# A minibinder against a MazG-like nucleotide pyrophosphohydrolase

The surface this binder covers, on a MazG-like nucleotide pyrophosphohydrolase family protein, is formed by helices and loops. It mixes acidic side chains with exposed backbone and nonpolar groups, including several tryptophans.

Target sequence: MAVRPTEKWRHDADVLWRRPEPLLELIDEAFGAFEGEVAGLGEDPDDEKVFDVIRRVVVELNVLDQEHGAAFDEVDRADLCAYIEEVLTEHGIDLPALAERRGIKPSEITDEWREW

Starting binder, 78 residues: MKRKYTKAERMERREIQRWSNRAKKIREYIEENGITGELAEKAKEIIKILEELLKKGLPPSKEFADELKELAKALEAQ

Folding the sequences together gives this model.
């Protein structure tokens, strides 16, 4: 099972770099919804249903990032994107094939909607 | 009211905003915890340099950012 970036972030010893707990709780809520939606896709989901699930979590993270003053830096972005990809892959989504059918790189599956 | 920018321009502006927020957090931490002495004065000087870079739309270098992270750790140890 993929480990949420928020678990790592909570154990960051550097208080000044630690994210506020309310933000971490809201990110956890967004990932909980995402995880439930991915689990509900079933076997061989339509590509658009997969991208809708990706879009929803990315847009929620946009809101959280904006509300917290551009909270996510480039390391956070890498962590968040890797987690999204890990969850999808663990549930049988072939990301390289999905991306190829969409005409994008596998690293770009969040790019259309991501503002962080 | 936000303007529409390219994604690359938005990411650059967001990096500047993040560093501005970090500078503010360090200043607030020093004030709220009553930190004084050479460490506090060094931190304020380094933050002043960062703030001047940010006013010019320039993010800190990796080396400068690493120094700031070490400084924040030292402040927390007070």
């Amino acid at each position: 099972m993929a480990v949420r970036p928020t678990e790592k972030w909570r154990h960051d010893a550097d208080v000044l770099w630690r994210r506020p707990e309310p933000l971490l709780e809201l990110i956890d809520e967004a990932f909980g919804a995402f995880e439930g939606e991915v689990a509900g896709l079933g076997e061989d989901p339509d590509d658009e249903k997969v991208f809708d699930v990706i879009r929803r979590v990315v847009v929620e993270l946009n809101v959280l990032d904006q509300e917290h003053g551009a909270a996510f830096d480039e390391v956070d972005r890498a962590d968040l994107c890797a987690y999204i990809e890990e969850v999808l892959t663990e549930h049988g989504i072939d990301l390289p094939a999905l991306a190829e059918r969409r005409g994008i790189k596998p690293s770009e599956i969040t790019d259309e909607w991501r503002e962080w | 009211m936000k303007r529409k920018y390219t994604k690359a321009e938005r990411m650059e502006r967001r990096e500047i905003q993040r560093w501005s927020n970090r500078a503010k957090k360090i200043r607030e931490y020093i004030e709220e915890n009553g930190i004084t002495g050479e460490l506090a004065e060094k931190a304020k000087e380094i933050i002043k340099i960062l703030e001047e870079l940010l006013k010019k739309g320039l993010p800190p270098s990796k080396e400068f950012a690493d120094e700031l992270k070490e400084l924040a750790k030292a402040l927390e140890a007070q």

All structures and effects on binding described here are inferred by computation, and none has been observed experimentally. Each trial makes substitutions in the parent, the best binder so far. The starting design has no reliably predicted position on the target.

## Trial 1: tyrosine in place of Leu68

With tyrosine in place of Leu68, in the binder's third helix, the design is about as likely to bind, by the model. Neither version docks convincingly, so there are no contacts to interpret. Leucine stays.

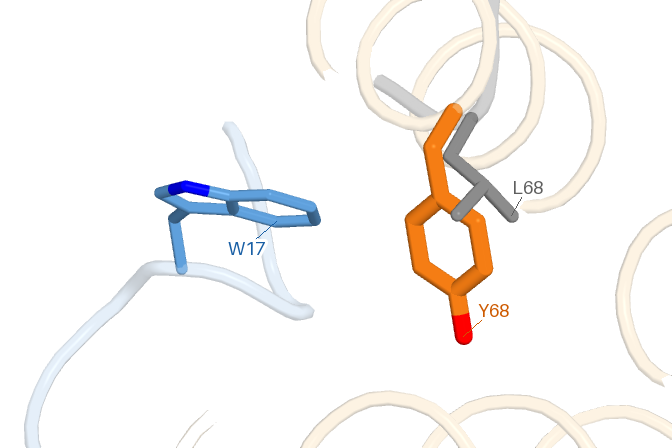
Tyrosine in place of Leu68 is shown with target Trp17, with the old side chain gray, the new one orange and the target blue. Each close-up shows one of several predicted models, with close polar atoms joined by dashes; only those that persist from model to model count as bonds in the text.

## Trial 2: tyrosine in place of Arg10, methionine in place of Glu76

Tyrosine in place of Arg10 and methionine in place of Glu76 leave predicted binding essentially unchanged. Removing these charges from the first and third helices yields no dependable pose, and the parent is retained.

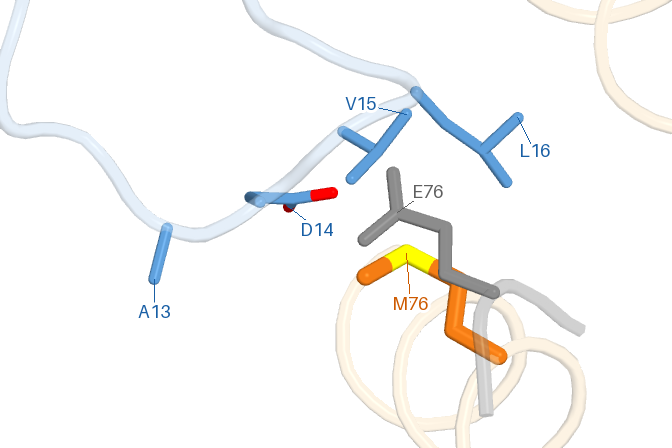
Methionine in place of Glu76 is shown with target Ala13, Asp14, Val15 and Leu16.

## Trial 3: arginine in place of Lys7

Arginine in place of Lys7, in the first helix, is expected to make neither a stronger nor a weaker binder. The charge is conserved and the pose remains uncertain. Lysine is kept.

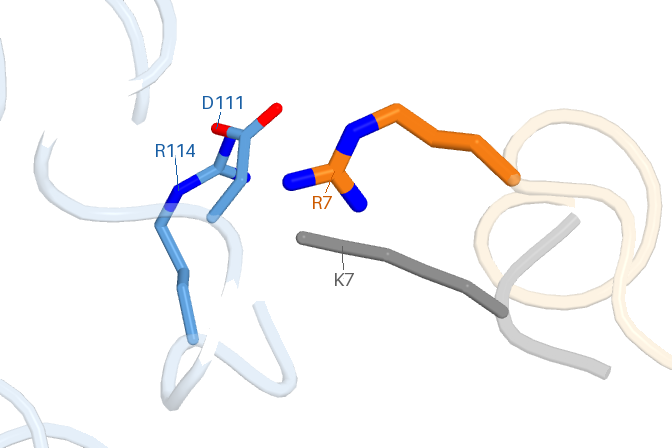
Arginine in place of Lys7 is shown with target Asp111 and Arg114.

## Trial 4: histidine in place of Arg14

Histidine in place of Arg14 makes the design more likely to bind, by the model. A credible pose now emerges, in which this first-helix histidine hydrogen-bonds to target Asp65 and rests against Asp65, Ala70 and Trp116. A compact ring that offers both a polar nitrogen and a flat face may suit this mixed site better than a long arginine. This design becomes the parent.

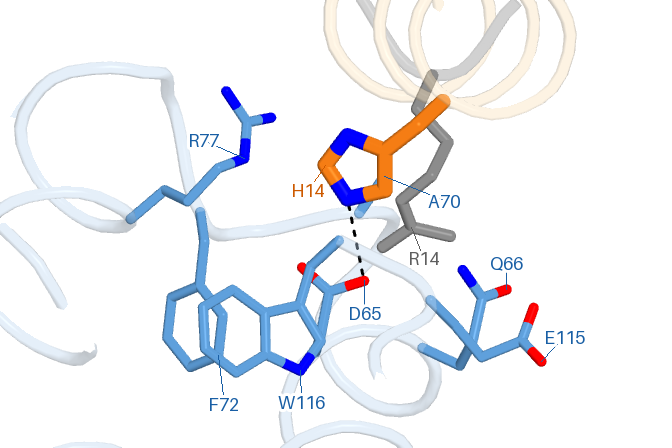
Histidine in place of Arg14 is shown with target residues including Asp65, Ala70 and Trp116.

## Trial 5: methionine in place of Lys69

Predicted binding barely moves with methionine in place of Lys69. Both side chains reach from the third helix to target Trp17, suggesting that lysine's hydrocarbon stem already does what methionine can. Other contacts shift without net benefit, and lysine stays.

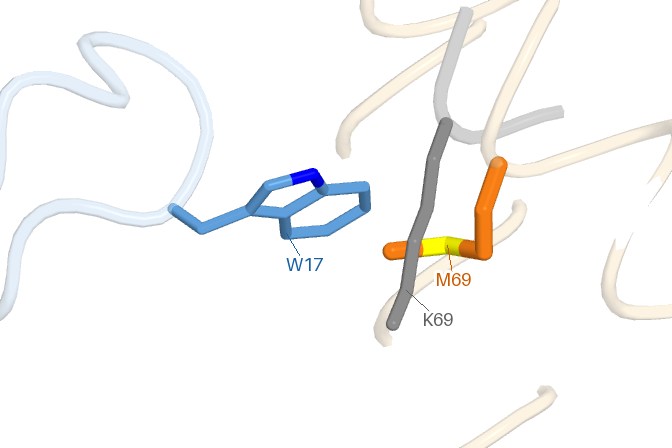
Methionine in place of Lys69 is shown with target Trp17.

## Trial 6: asparagine in place of Arg18, lysine in place of Arg22

With asparagine in place of Arg18 and lysine in place of Arg22, both in the first helix, the design is expected to be a much stronger binder. Arg18 lies against target Ala70 and Asp73; asparagine keeps the Asp73 contact and hydrogen-bonds to the Ala70 backbone. Lysine gives up Arg22's hydrogen bond to the target's Leu16 backbone, remains against Trp17, and gains packing and a salt bridge with Asp73.

Farther along, binder Lys7 trades its salt bridge with target Asp111 for backbone hydrogen bonds, and binder Met11 meets target Glu115. The shorter side chains may let the helix seat better, though this trial cannot divide the credit. Both are carried forward.

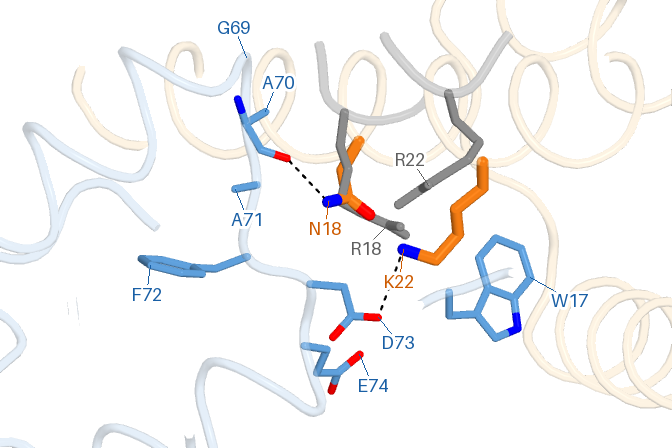
Asparagine in place of Arg18 and lysine in place of Arg22 are shown with target residues including Trp17, Ala70 and Asp73.

## Trial 7: tyrosine in place of Lys69

Tyrosine in place of Lys69 gives a design that is more likely to bind, by the model. In this parent the lysine only grazes target Val75, whereas tyrosine settles against Trp17. Restoring nonpolar contact with that indole ring plausibly explains the gain, and tyrosine joins the parent.

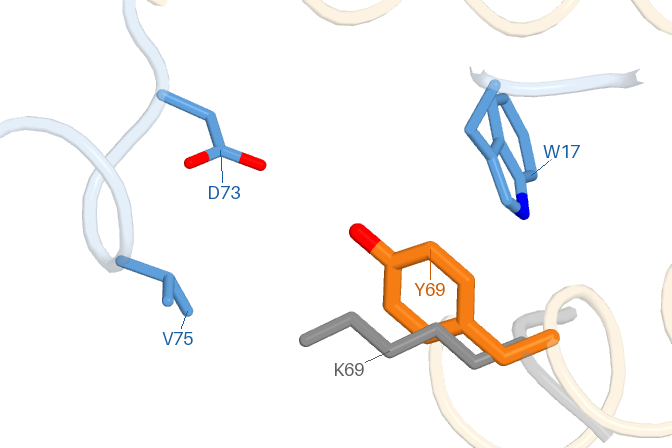
Tyrosine in place of Lys69 is shown with target Trp17, Asp73 and Val75.

## Trial 8: arginine in place of Lys22

A much weaker binder is expected with arginine in place of Lys22. Arginine retains the salt bridge with target Asp73 and the contact with Trp17, but no longer packs against Asp73, and binder Lys25 loses Trp17. The bulkier guanidinium group may fit poorly here, although the contact changes seem small for such a drop. Lysine stays, and this reversal suggests that it contributes to the gain in trial 6.

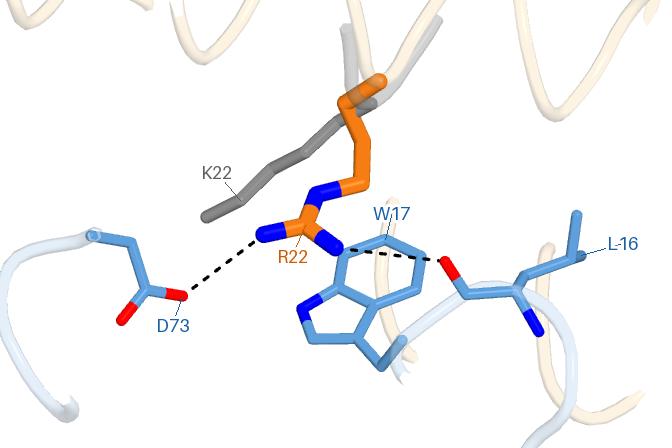
Arginine in place of Lys22 is shown with target Leu16, Trp17 and Asp73.

## Trial 9: isoleucine in place of Lys7, phenylalanine in place of Arg10

Isoleucine in place of Lys7, together with phenylalanine in place of Arg10, makes the design far less likely to bind, by the model. Lysine's hydrogen bonds to the backbone of target Asp111 and Arg114, and arginine's salt bridge with Glu115, give way to simple packing. Binder Met11 also loses target Glu115 and Trp116. This charged patch seems to need polar partners, though neither substitution can be blamed alone. Both are discarded.

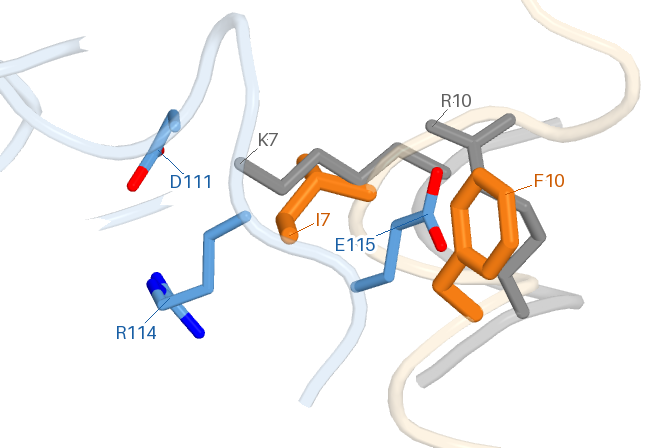
Isoleucine in place of Lys7 and phenylalanine in place of Arg10 are shown with target Asp111, Arg114 and Glu115, the old binder laid onto the new pose.

## Trial 10: phenylalanine in place of Met11, valine in place of Ile26

The design with phenylalanine in place of Met11 and valine in place of Ile26 is expected to be a weaker binder. Phenylalanine keeps methionine's contact with target Glu115 but exchanges Trp116 for Arg114, whose backbone loses its hydrogen bond from binder Lys7. Valine, later in the first helix, still touches target Leu16 and Trp17, with a smaller side chain. Either change could be responsible, and neither is kept.

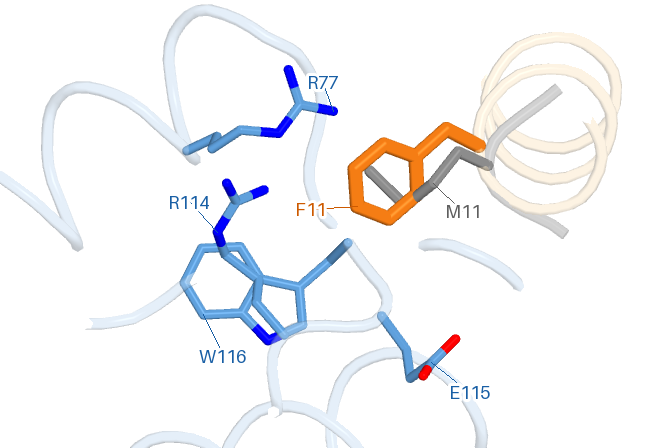
Phenylalanine in place of Met11 is shown with target Arg77, Arg114, Glu115 and Trp116.

## Trial 11: arginine in place of Lys7, isoleucine in place of Glu76

With arginine in place of Lys7 and isoleucine in place of Glu76, the design is about as likely to bind, by the model. Arginine preserves the backbone hydrogen bonds to target Asp111 and Arg114 but brings its charge near Arg114. Isoleucine still touches target Asp14 and Leu16, shedding both glutamate's repulsion from Asp14 and its hydrogen bonds to the Val15 and Leu16 backbone. Gains and losses may cancel, and the parent stands.

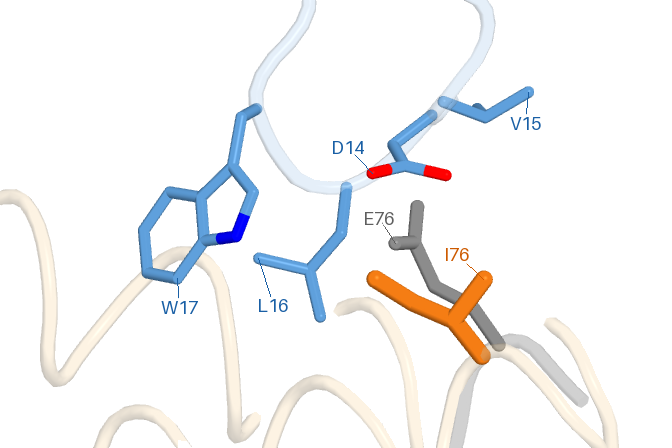
Isoleucine in place of Glu76 is shown with target Asp14, Val15, Leu16 and Trp17.

## Trial 12: aspartate in place of Asn21

Aspartate in place of Asn21 is expected to give a far weaker binder. From the first helix, asparagine hydrogen-bonds to the backbone of target Gly69 and Ala70, while aspartate makes no lasting contact. Though similar in shape, aspartate cannot donate hydrogen bonds to backbone carbonyls, and its charge probably suits this acidic surface poorly. Asparagine remains.

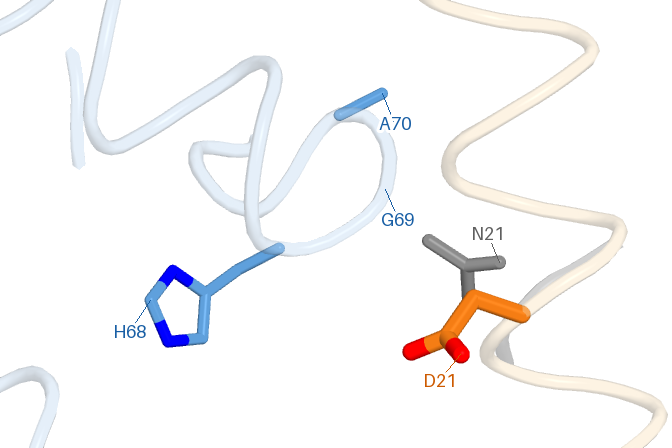
Aspartate in place of Asn21 is shown with target His68, Gly69 and Ala70.

## Trial 13: methionine in place of Tyr69

Methionine in place of Tyr69 makes little difference to predicted binding. It too lies against target Trp17, although binder Ala72 loses touch with that ring. Taken with trials 5 and 7, this suggests that reaching Trp17 matters more than aromaticity. Tyrosine is retained.

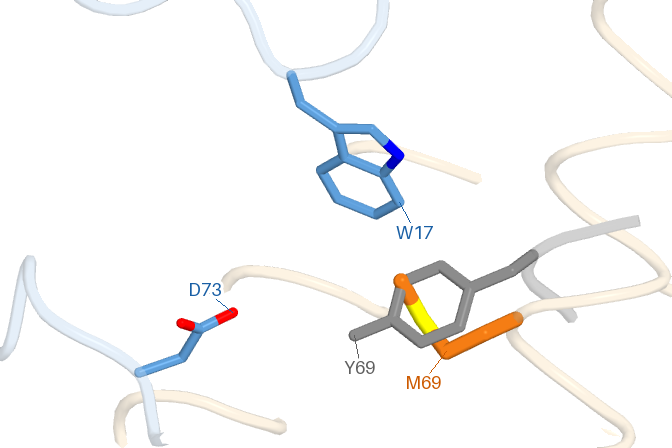
Methionine in place of Tyr69 is shown with target Trp17 and Asp73.

## Trial 14: tryptophan in place of Met11

With tryptophan in place of Met11, the expected binding strength is about the same. Tryptophan loses target Trp116 but spreads over Asp111, Arg114 and Glu115 and hydrogen-bonds to the Arg114 backbone. The new contacts may simply compensate for the old, and methionine stays.

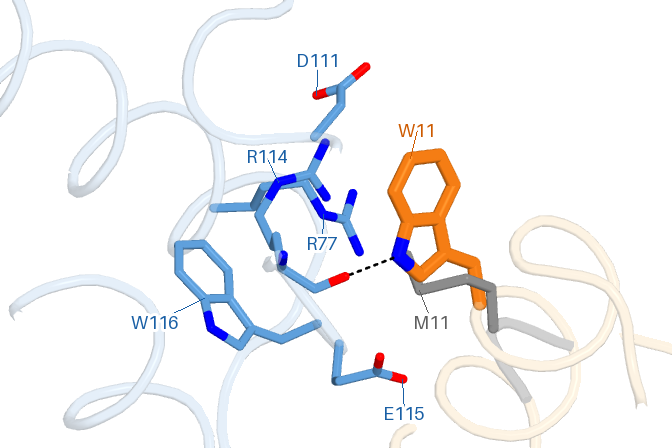
Tryptophan in place of Met11 is shown with target Arg77, Asp111, Arg114, Glu115 and Trp116.

## Trial 15: phenylalanine in place of Tyr29

Phenylalanine in place of Tyr29 leaves the design about as likely to bind, by the model. Either ring, late in the first helix, covers target Leu16, so the hydroxyl appears dispensable. The parent keeps tyrosine.

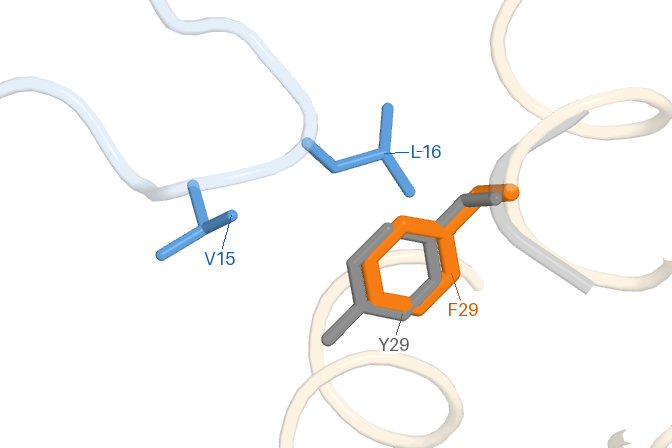
Phenylalanine in place of Tyr29 is shown with target Val15 and Leu16.

## Trial 16: threonine in place of Ile26

A weaker binder is expected with threonine in place of Ile26. Threonine still touches target Leu16 but replaces isoleucine's packing against Trp17 with a hydrogen bond. That bond, and others gained nearby, apparently do not repay the lost nonpolar surface. Isoleucine is kept.

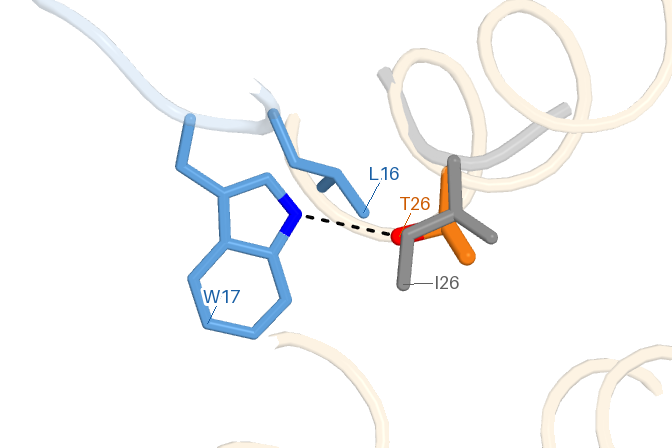
Threonine in place of Ile26 is shown with target Leu16 and Trp17.

## Trial 17: valine in place of Met11

Valine in place of Met11 leaves the design much less likely to bind, by the model. Methionine reaches target Glu115 and Trp116, whereas valine maintains no contact. Since tryptophan is tolerated, the position probably requires reach, which a short, branched side chain lacks. Methionine remains.

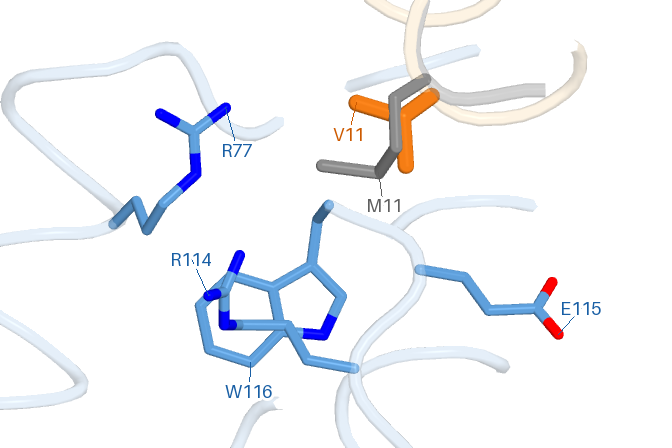
Valine in place of Met11 is shown with target Arg77, Arg114, Glu115 and Trp116.

## Trial 18: asparagine in place of Tyr29

With asparagine in place of Tyr29, the design is expected to be a much weaker binder. The small polar side chain loses target Leu16, as does binder Glu76, and binder Lys25 loses target Trp17. Given that phenylalanine serves as well as tyrosine, the ring's cover of Leu16 is probably what counts. The substitution is dropped.

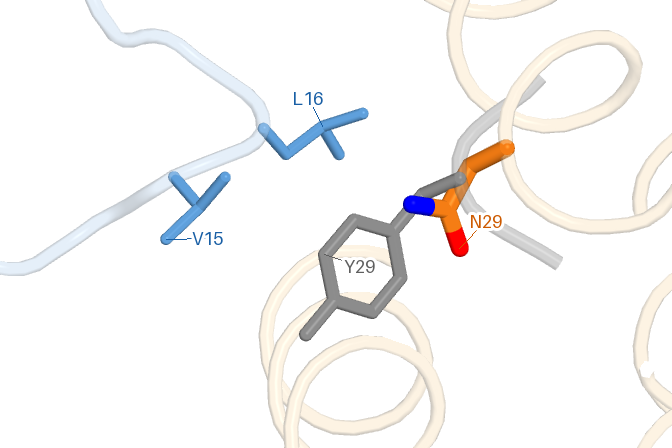
Asparagine in place of Tyr29 is shown with target Val15 and Leu16.

## What the target asks of a binder

The best design comes from trial 7 and carries histidine in place of Arg14, asparagine in place of Arg18, lysine in place of Arg22 and tyrosine in place of Lys69. It has a confidently modelled interface and is expected to be a much stronger binder than the starting design.

Final binder: MKRKYTKAERMERHEIQNWSNKAKKIREYIEENGITGELAEKAKEIIKILEELLKKGLPPSKEFADELYELAKALEAQ

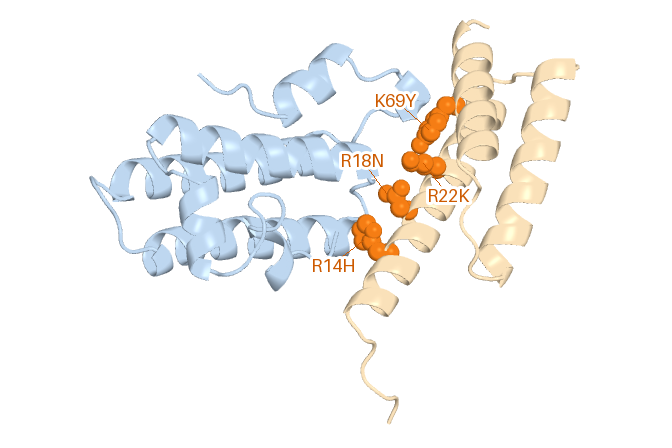
The final complex is shown with the target pale blue, the binder pale orange and the substituted side chains as orange spheres.

The predictions favor a first helix that matches successive patches of the target. Near the target's C-terminus, they favor basic residues at binder positions 7 and 10, for backbone hydrogen bonds and a salt bridge with Glu115, and a far-reaching methionine or tryptophan at 11. In the middle, they favor histidine at 14 against target Asp65, asparagines at 18 and 21 along the Gly69–Ala70 backbone, and lysine at 22 beside Asp73, with Asn18 never tested alone. Over target Leu16 and Trp17, they favor isoleucine at binder position 26, an aromatic ring at 29, and tyrosine or methionine at 69 from the third helix.

They disfavor making binder positions 7 and 10 both nonpolar, shortening 11 to valine, placing aspartate at 21 or arginine at 22, and putting small polar residues at 26 or 29.